The target is imidazole glycerol phosphate synthase subunit hisH from Cyanidium caldarium.

Target sequence: MKNIGIINCGMGNLHSVSNAISNIGFNPVIINASKDLVSFACSALVLPGVGSFDLAIDRLEKKNLIEPVKLWIQEDRPFVGICLGLQLLFEGSDEGSKPGLKIFNGYVSQFKHSLVKKVPHMGWNKLYFNRFNTIDNLVPHYFHYDLQPWAYFVHSYYIEPKDCYTFNTTSLTFYGKQKIVSSISYNNILATQFHPEKSGLFGLFILKRFLSSY

Starting nanobody, numbered sequentially along the chain: EVQLVESGGGLVQAGGSLRLFCAASGFTFSSYVMAWLRQAPGKRREWVAMINTGGETDYADSVKDRFTISRDNAKNTVSLQMNSLKPEDTAIYFCAAEVWYTGSYIYTDYWGQGTQVTVSS

Modelled complex:
């Protein structure tokens, strides 16, 4: 049974993420310091999160986890970002003033009232896939049931990547008139704006297929 | 400005063949997944064939083994060889870039004006 490290940004969804990881056949371990990565011999790392962009960055700094997480990704080791964990991979956010991890070029923007009527974007919404991308390969069994894939969203900010190449964009979602990049993949990174741990069998399937590939 | 211009459509008898061409401009062609879509009268637009940047292909079940998509990154063109044509292949055929789908529903920002293919019995 492989150990999957779940980074503790001091957020309440650690329980839901831990349960999802257990349900798909892996051993969830909580990462509070860089030594935990070594002690547990983690095979993959999950950066979950809800709440404030700046607070999450501050907590990672306090725990001395900023550089270990960047190194993990630089070494092309399996990594999953969930909701705020996706946003932290970018340069910064309208939500705050602290720089993100700067793994990807782009910024995190606030929803515009002219394009959406209700903030946060909360609830189930559809995913649109592009053929031949990483997420599409993770969901072939889902199409056997002739179902539109739906996922659970709860967020007030969304990513705007600088690159127009689809290699980094694995799904889109539409909320009001706003087009949202709802998941990205690059090398051994999978990151989602939705919560796979709260997205039923679809979310568990994505996590299982991704984590089983390592 | 992104432009996709289709050509090669026409009238053909059942069992015949046609080759469609798409000329692309206004974007980095080699970086995009390309596709052929079609729309029959009174029907929803559906995808027909797709080809990724590395040359891997996929086809709708209805055209598999009869149609072949290919691309030429040096000329910024995509083609669709259509063999063993049937009356149900009658449609306007569109060249598209970056097709997104959910179930049978299709979204793309980039598609051409289309070229008519008519297959007579």
């Amino acid at each position: 049974m492989k150990n999957i490290g779940i980074i503790n940004c001091g957020m309440g969804n650690l329980h839901s993420v831990s349960n999802a990881i257990s349900n798909i056949g892996f051993n969830p371990v909580i990462i509070n310091a860089s030594k935990d990565l070594v002690s547990f011999a983690c095979s993959a790392l999950v950066l979950p999160g809800v709440g404030s962009f700046d607070l999450a960055i501050d907590r990672l700094e306090k725990k001395n986890l900023i550089e270990p997480v960047k190194l993990w990704i630089q070494e092309d080791r399996p990594f999953v970002g969930i909701c705020l964990g996706l946003q932290l991979l970018f340069e910064g956010s309208d939500e705050g003033s602290k720089p993100g991890l700067k793994i990807f070029n782009g910024y995190v923007s606030q929803f515009k009232h002219s394009l959406v009527k209700k903030v946060p974007h909360m609830g189930w919404n559809k995913l649109y896939f592009n053929r031949f991308n990483t997420i599409d390969n993770l969901v072939p069994h889902y199409f056997h049931y002739d179902l539109q894939p739906w996922a659970y969203f709860v967020h007030s900010y969304y990513i705007e990547p600088k690159d127009c190449y689809t290699f980094n964009t694995t799904s889109l979602t539409f909320y009001g008139k706003q087009k949202i990049v709802s998941s990205i993949s690059y090398n051994n990174i999978l990151a989602t704006q939705f919560h796979p741990e709260k997205s039923g069998l679809f979310g568990l399937f994505i996590l299982k297929r991704f984590l089983s590939s390592y | 400005e992104v432009q996709l211009v289709e050509s090669g459509g026409g009238l053909v008898q059942a069992g015949g063949s046609l080759r469609l061409f798409c000329a692309a401009s206004g974007f980095t062609f080699s970086s995009y997944v390309m596709a052929w879509l079609r729309q029959a009268p009174g029907k929803r637009r559906e995808w027909v064939a797709m080809i990724n940047t590395g040359g891997e292909t996929d086809y709708a079940d209805s055209v598999k083994d009869r149609f072949t998509i290919s691309r030429d990154n040096a000329k910024n063109t995509v083609s669709l060889q259509m063999n063993s044509l049937k009356p149900e292949d009658t449609a306007i055929y569109f060249c598209a870039a970056e097709v997104w789908y959910t179930g049978s529903y299709i979204y793309t920002d980039y598609w051409g004006q289309g070229t008519q293919v008519t297959v007579s019995s």

The structures and binding outcomes described here are all computed predictions, not measurements.

Round 1 changes the binder by W to N at position 100, T to I at 102 and G to N at 103. Predicted binding is impaired, so the starting design remains the parent sequence. In the parent, W100 lies against target Y128–N130 and T169–L172, T102 hydrogen-bonds to the backbone of target L127, and G103 grazes target Q148. The variant cannot be placed reliably. Losing the broad tryptophan ring is a plausible cause, though no swap is isolated.

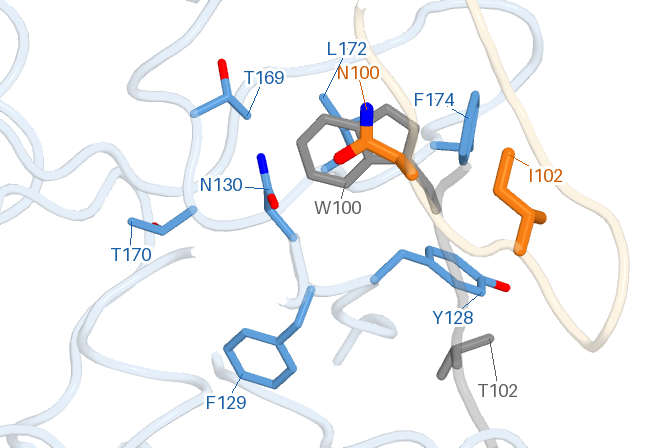
W to N at position 100 and T to I at 102 near target Y128, F129 and L172, with old side chains gray, new ones orange and target residues blue. The close-ups each come from a single predicted structure, whose polar contacts are dashed; the discussion ignores those that don't recur across predictions.

Round 2 combines M to V at position 50, V to E at 99 and T to Y at 102. This variant is a weaker predicted binder than the parent sequence and is dropped. M50 normally rests on target R131 and F132, V99 makes a backbone hydrogen bond to target N130, and T102 sits against target Y128. Without a dependable model of the new complex, the cause is unresolved.

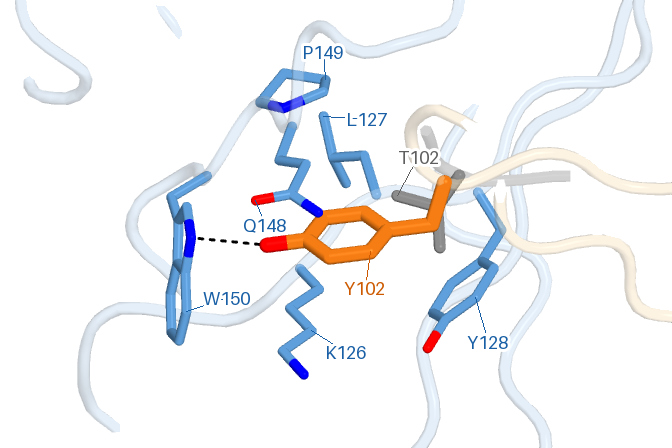
T to Y at position 102, with target K126, L127, Y128 and Q148.

Round 3 makes Y to H at position 32, V to F at 33, Y to F at 101 and I to F at 106. Judged against the parent sequence, the set improves modelled binding and is carried forward. V33 reaches only target F132, whereas the larger F33 also covers N130 and N133. F101 gives up the tyrosine's hydrogen bond to target D136 but keeps its backbone pairing with target F129 and meets target F143, a suitably nonpolar neighbour. H32 and F106 make little or no contact. Elsewhere, binder E56 settles against target F132 and V99 loses its hydrogen bond. Better aromatic packing may explain the gain, but the credit cannot be divided.

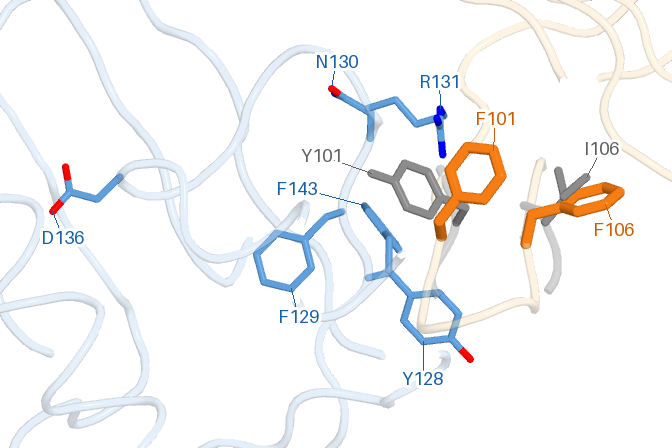
Y to F at position 101 and I to F at 106, with target F129, R131, D136 and F143.

Round 4 introduces E to Y at position 56, E to Q at 98 and Y to E at 105. No net effect on binding is predicted, and the parent sequence stays. Where Y105 only brushes target Q148, E105 hydrogen-bonds to it and forms a salt bridge with target K126. However, Y56 has less contact with target F132 than E56 does, so the effects may cancel. Neither residue at 98 holds a steady contact.

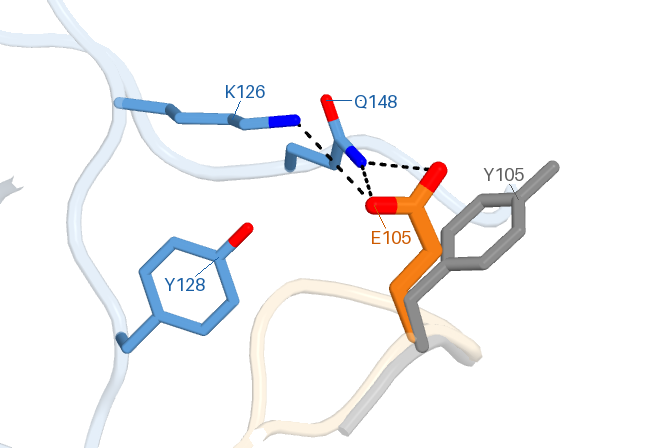
Y to E at position 105, with target K126, Y128 and Q148.

Round 5 takes S to D at position 31, E to Y at 56 and Y to E at 105. The variant is expected to bind about as well as the parent sequence and is not kept. D31 leans on target Y165 just as serine does. E105 again pairs with target K126, while Y56 again only skims target F132.

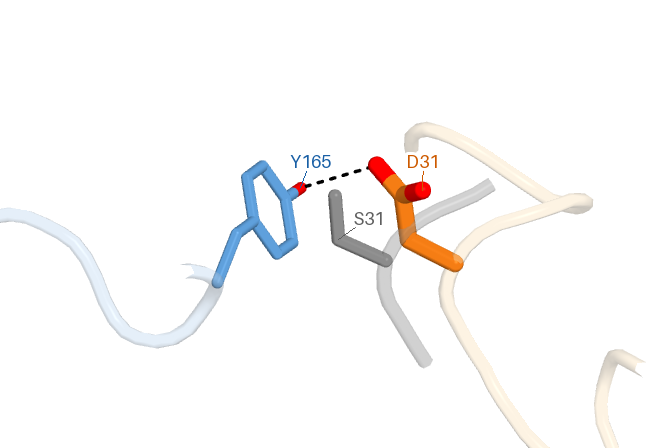
S to D at position 31 beside target Y165.

Round 6 tries E to Y at position 56, S to K at 104 and Y to E at 105. Together they confer no clear change in computed binding, so the parent sequence stands. E105 bridges to target K126, and this time Y56 does rest on target F132. K104 loses the serine's backbone hydrogen bond to target D146, and W100 slips off target S171. New contacts with target T166 and F167 may help balance those losses.

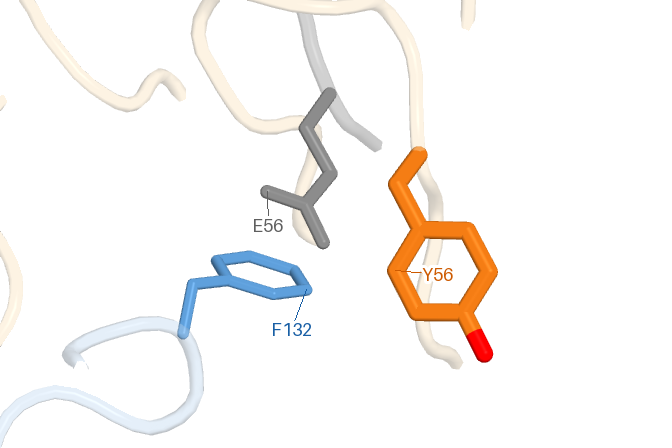
E to Y at position 56 beside target F132.

Round 7 changes the binder by D to Y at position 109. Predicted binding is severely impaired, and the swap is discarded. D109 forms a salt bridge with target K179, which a bulky, neutral tyrosine cannot replace. The variant has no trustworthy bound position, suggesting that this charge pair helps anchor CDR3.

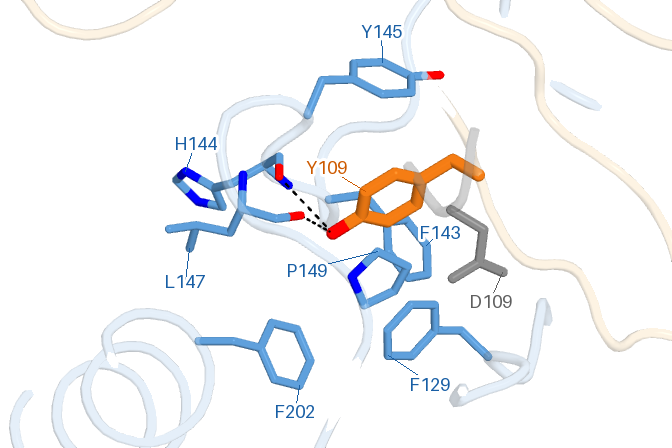
D to Y at position 109, with the old binder laid onto the new pose, near target F129, F143 and Y145.

Round 8 makes the single swap Y to E at position 105. This variant is a stronger predicted binder and becomes the parent sequence. A glancing contact with target Q148 gives way to a salt bridge with target K126, the likely source of the gain. The accompanying swaps in rounds 4 to 6 apparently mask this benefit. Y56, common to all three, is a suspect but is not tested alone.

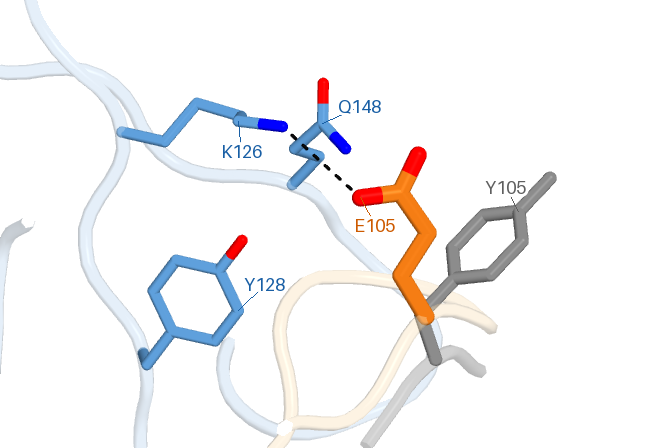
Y to E at position 105 near target K126, Y128 and Q148.

Round 9 brings S to D at position 31, A to T at 97 and T to I at 108. Against the parent sequence they confer improved predicted binding, and all are retained. D31 keeps the contact with target Y165, while 97 and 108 have no steady contact before or after. The gain may be indirect: binder F33 picks up target N133 again and V99 recovers its backbone hydrogen bond to target N130, although E56 leaves target F132.

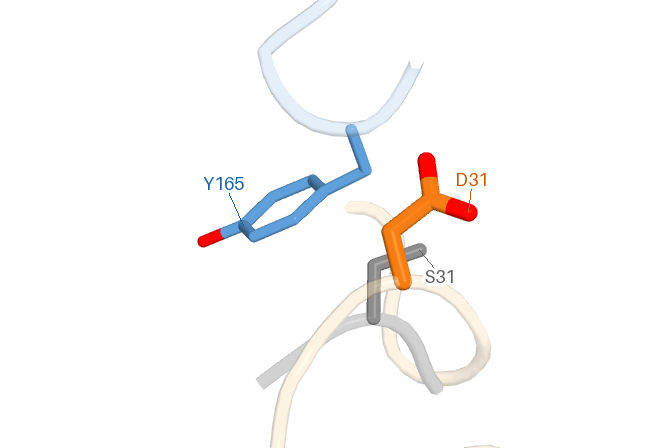
S to D at position 31, with target Y165.

Round 10 applies I to T at position 108. No net effect on modelled binding follows, and the parent sequence keeps I108. Neither side chain engages the target, so the previous gain probably owes more to D31, T97 or both.

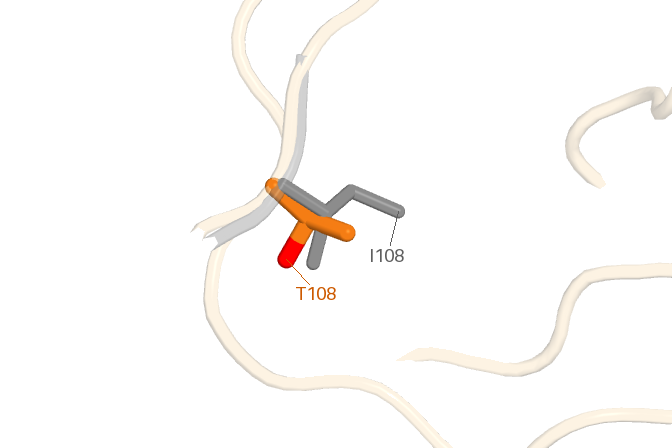
I to T at position 108, with no target residue close enough to draw.

Round 11 pairs S to D at position 104 with I to T at 108. The variant is predicted to be about as effective as the parent sequence, which stays. The faint contact of S104 with target D146 disappears, perhaps because like charges repel, and binder F33 loses target N133. Neither loss appears costly.

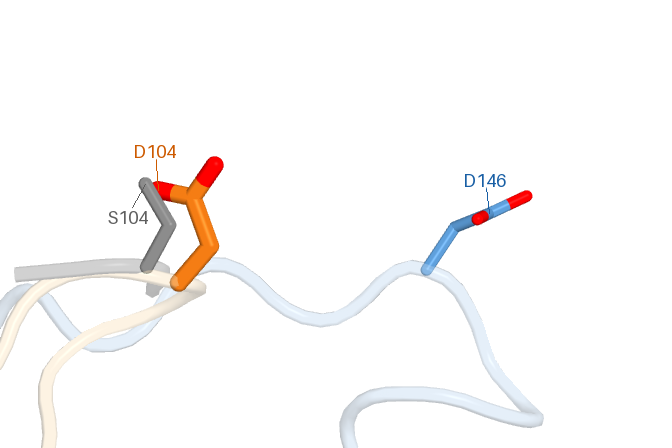
S to D at position 104 near target D146.

Round 12 makes V to I at position 99 and S to K at 104. Judged against the parent sequence, the pair improves computed binding and is adopted. I99 preserves the backbone hydrogen bond to target N130, and K104 lies against target D146, which serine hardly reaches. A long, positive side chain may suit this acidic spot, though no salt bridge is modelled. K104 brings no net gain in round 6, so context or I99 may matter too.

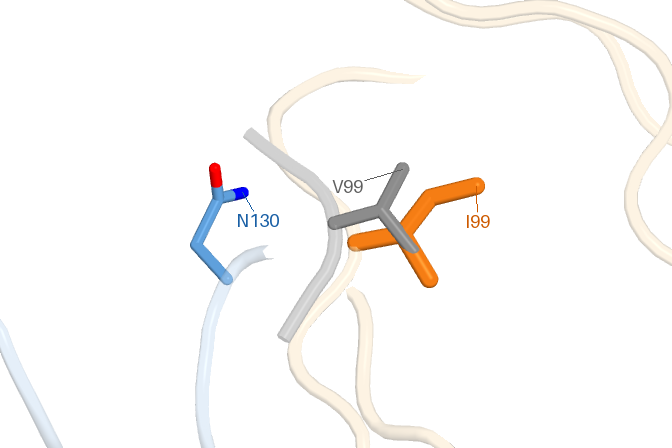
V to I at position 99 beside target N130.

Round 13 changes the binder by E to L at position 98. Predicted binding falls sharply, and the parent sequence is kept. E98 only grazes target N130, yet the leucine variant cannot be placed with confidence. The contacts do not explain this, and a role in shaping CDR3 is one possibility.

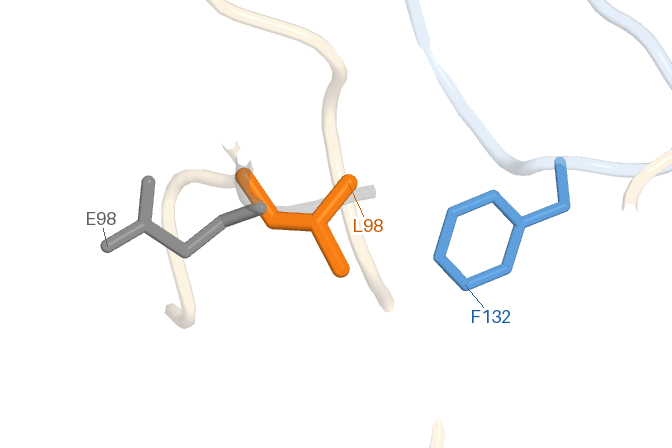
E to L at position 98, with the old binder laid onto the new pose, near target F132.

Round 14 combines I to V at position 99, E to D at 105 and I to T at 108. The variant is a weaker predicted binder than the parent sequence and is set aside. V99 retains the bond to target N130 and 108 still makes no contact, but D105 loses the salt bridge with target K126. Aspartate is probably too short, although the return to valine may contribute.

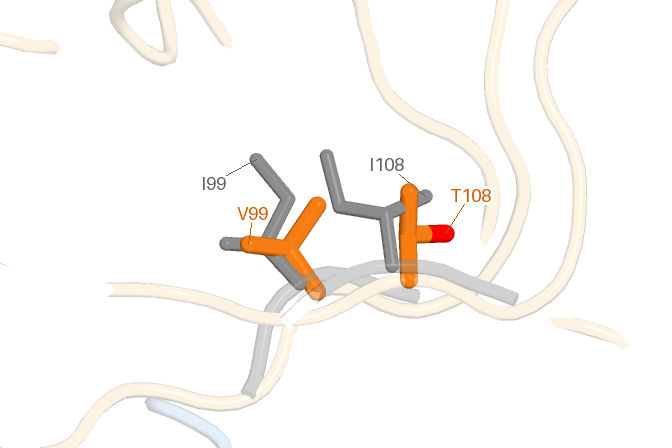
I to V at position 99 and I to T at 108, with no target residue close enough to draw.

Round 15 tries W to H at position 100, F to M at 101 and Y to M at 107. These confer greatly diminished predicted binding, so the parent sequence stands. In the parent, W100 spans target Y128–N130, T169, S171 and L172, F101 meets target R131 and F143, and Y107 covers target Y128 and F174. The variant yields no reliable complex, suggesting that this surface needs at least some of these large rings.

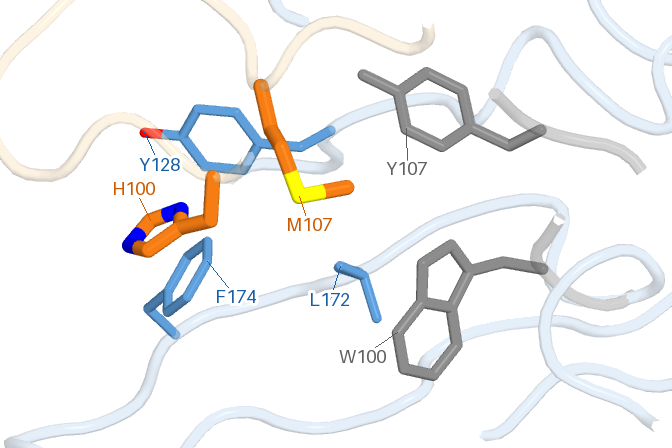
W to H at position 100 and Y to M at 107, with the old binder laid onto the new pose, near target Y128, L172 and F174.

The best design comes from round 12 and is predicted to bind far better than the start. It carries D31, H32, F33, T97, I99, F101, K104, E105, F106 and I108.

Final sequence: EVQLVESGGGLVQAGGSLRLFCAASGFTFSDHFMAWLRQAPGKRREWVAMINTGGETDYADSVKDRFTISRDNAKNTVSLQMNSLKPEDTAIYFCATEIWFTGKEFYIDYWGQGTQVTVSS

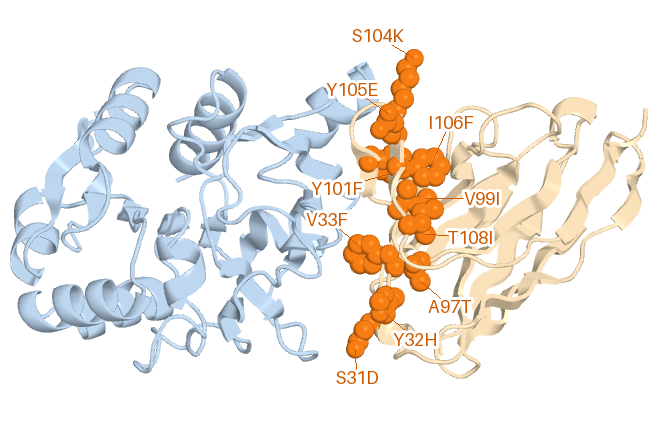
The whole final complex, with the target pale blue, the binder pale orange and side chains that differ from the start as orange spheres.

The predictions favor a CDR3 that lays aromatic rings across the target's strands and pairs acids with its lysines. W100, F101 and Y107 supply the rings, while F101, T102 and G103 hydrogen-bond to the target backbone. The clearest single-swap evidence supports glutamate at binder position 105 for target K126 and aspartate at 109 for target K179. The target's N130–N133 loop is held by binder F33, W47, M50 and N52, with D58 bridging to target R131. F33, F101, D31, I99 and K104 are favored only as parts of combinations, and position 108 accepts threonine or isoleucine.

The predictions disfavor leucine at binder position 98 and tyrosine at 109. Less certainly, because the swaps come in groups, they argue against shrinking W100, enlarging T102, shortening E105 or placing tyrosine at 56.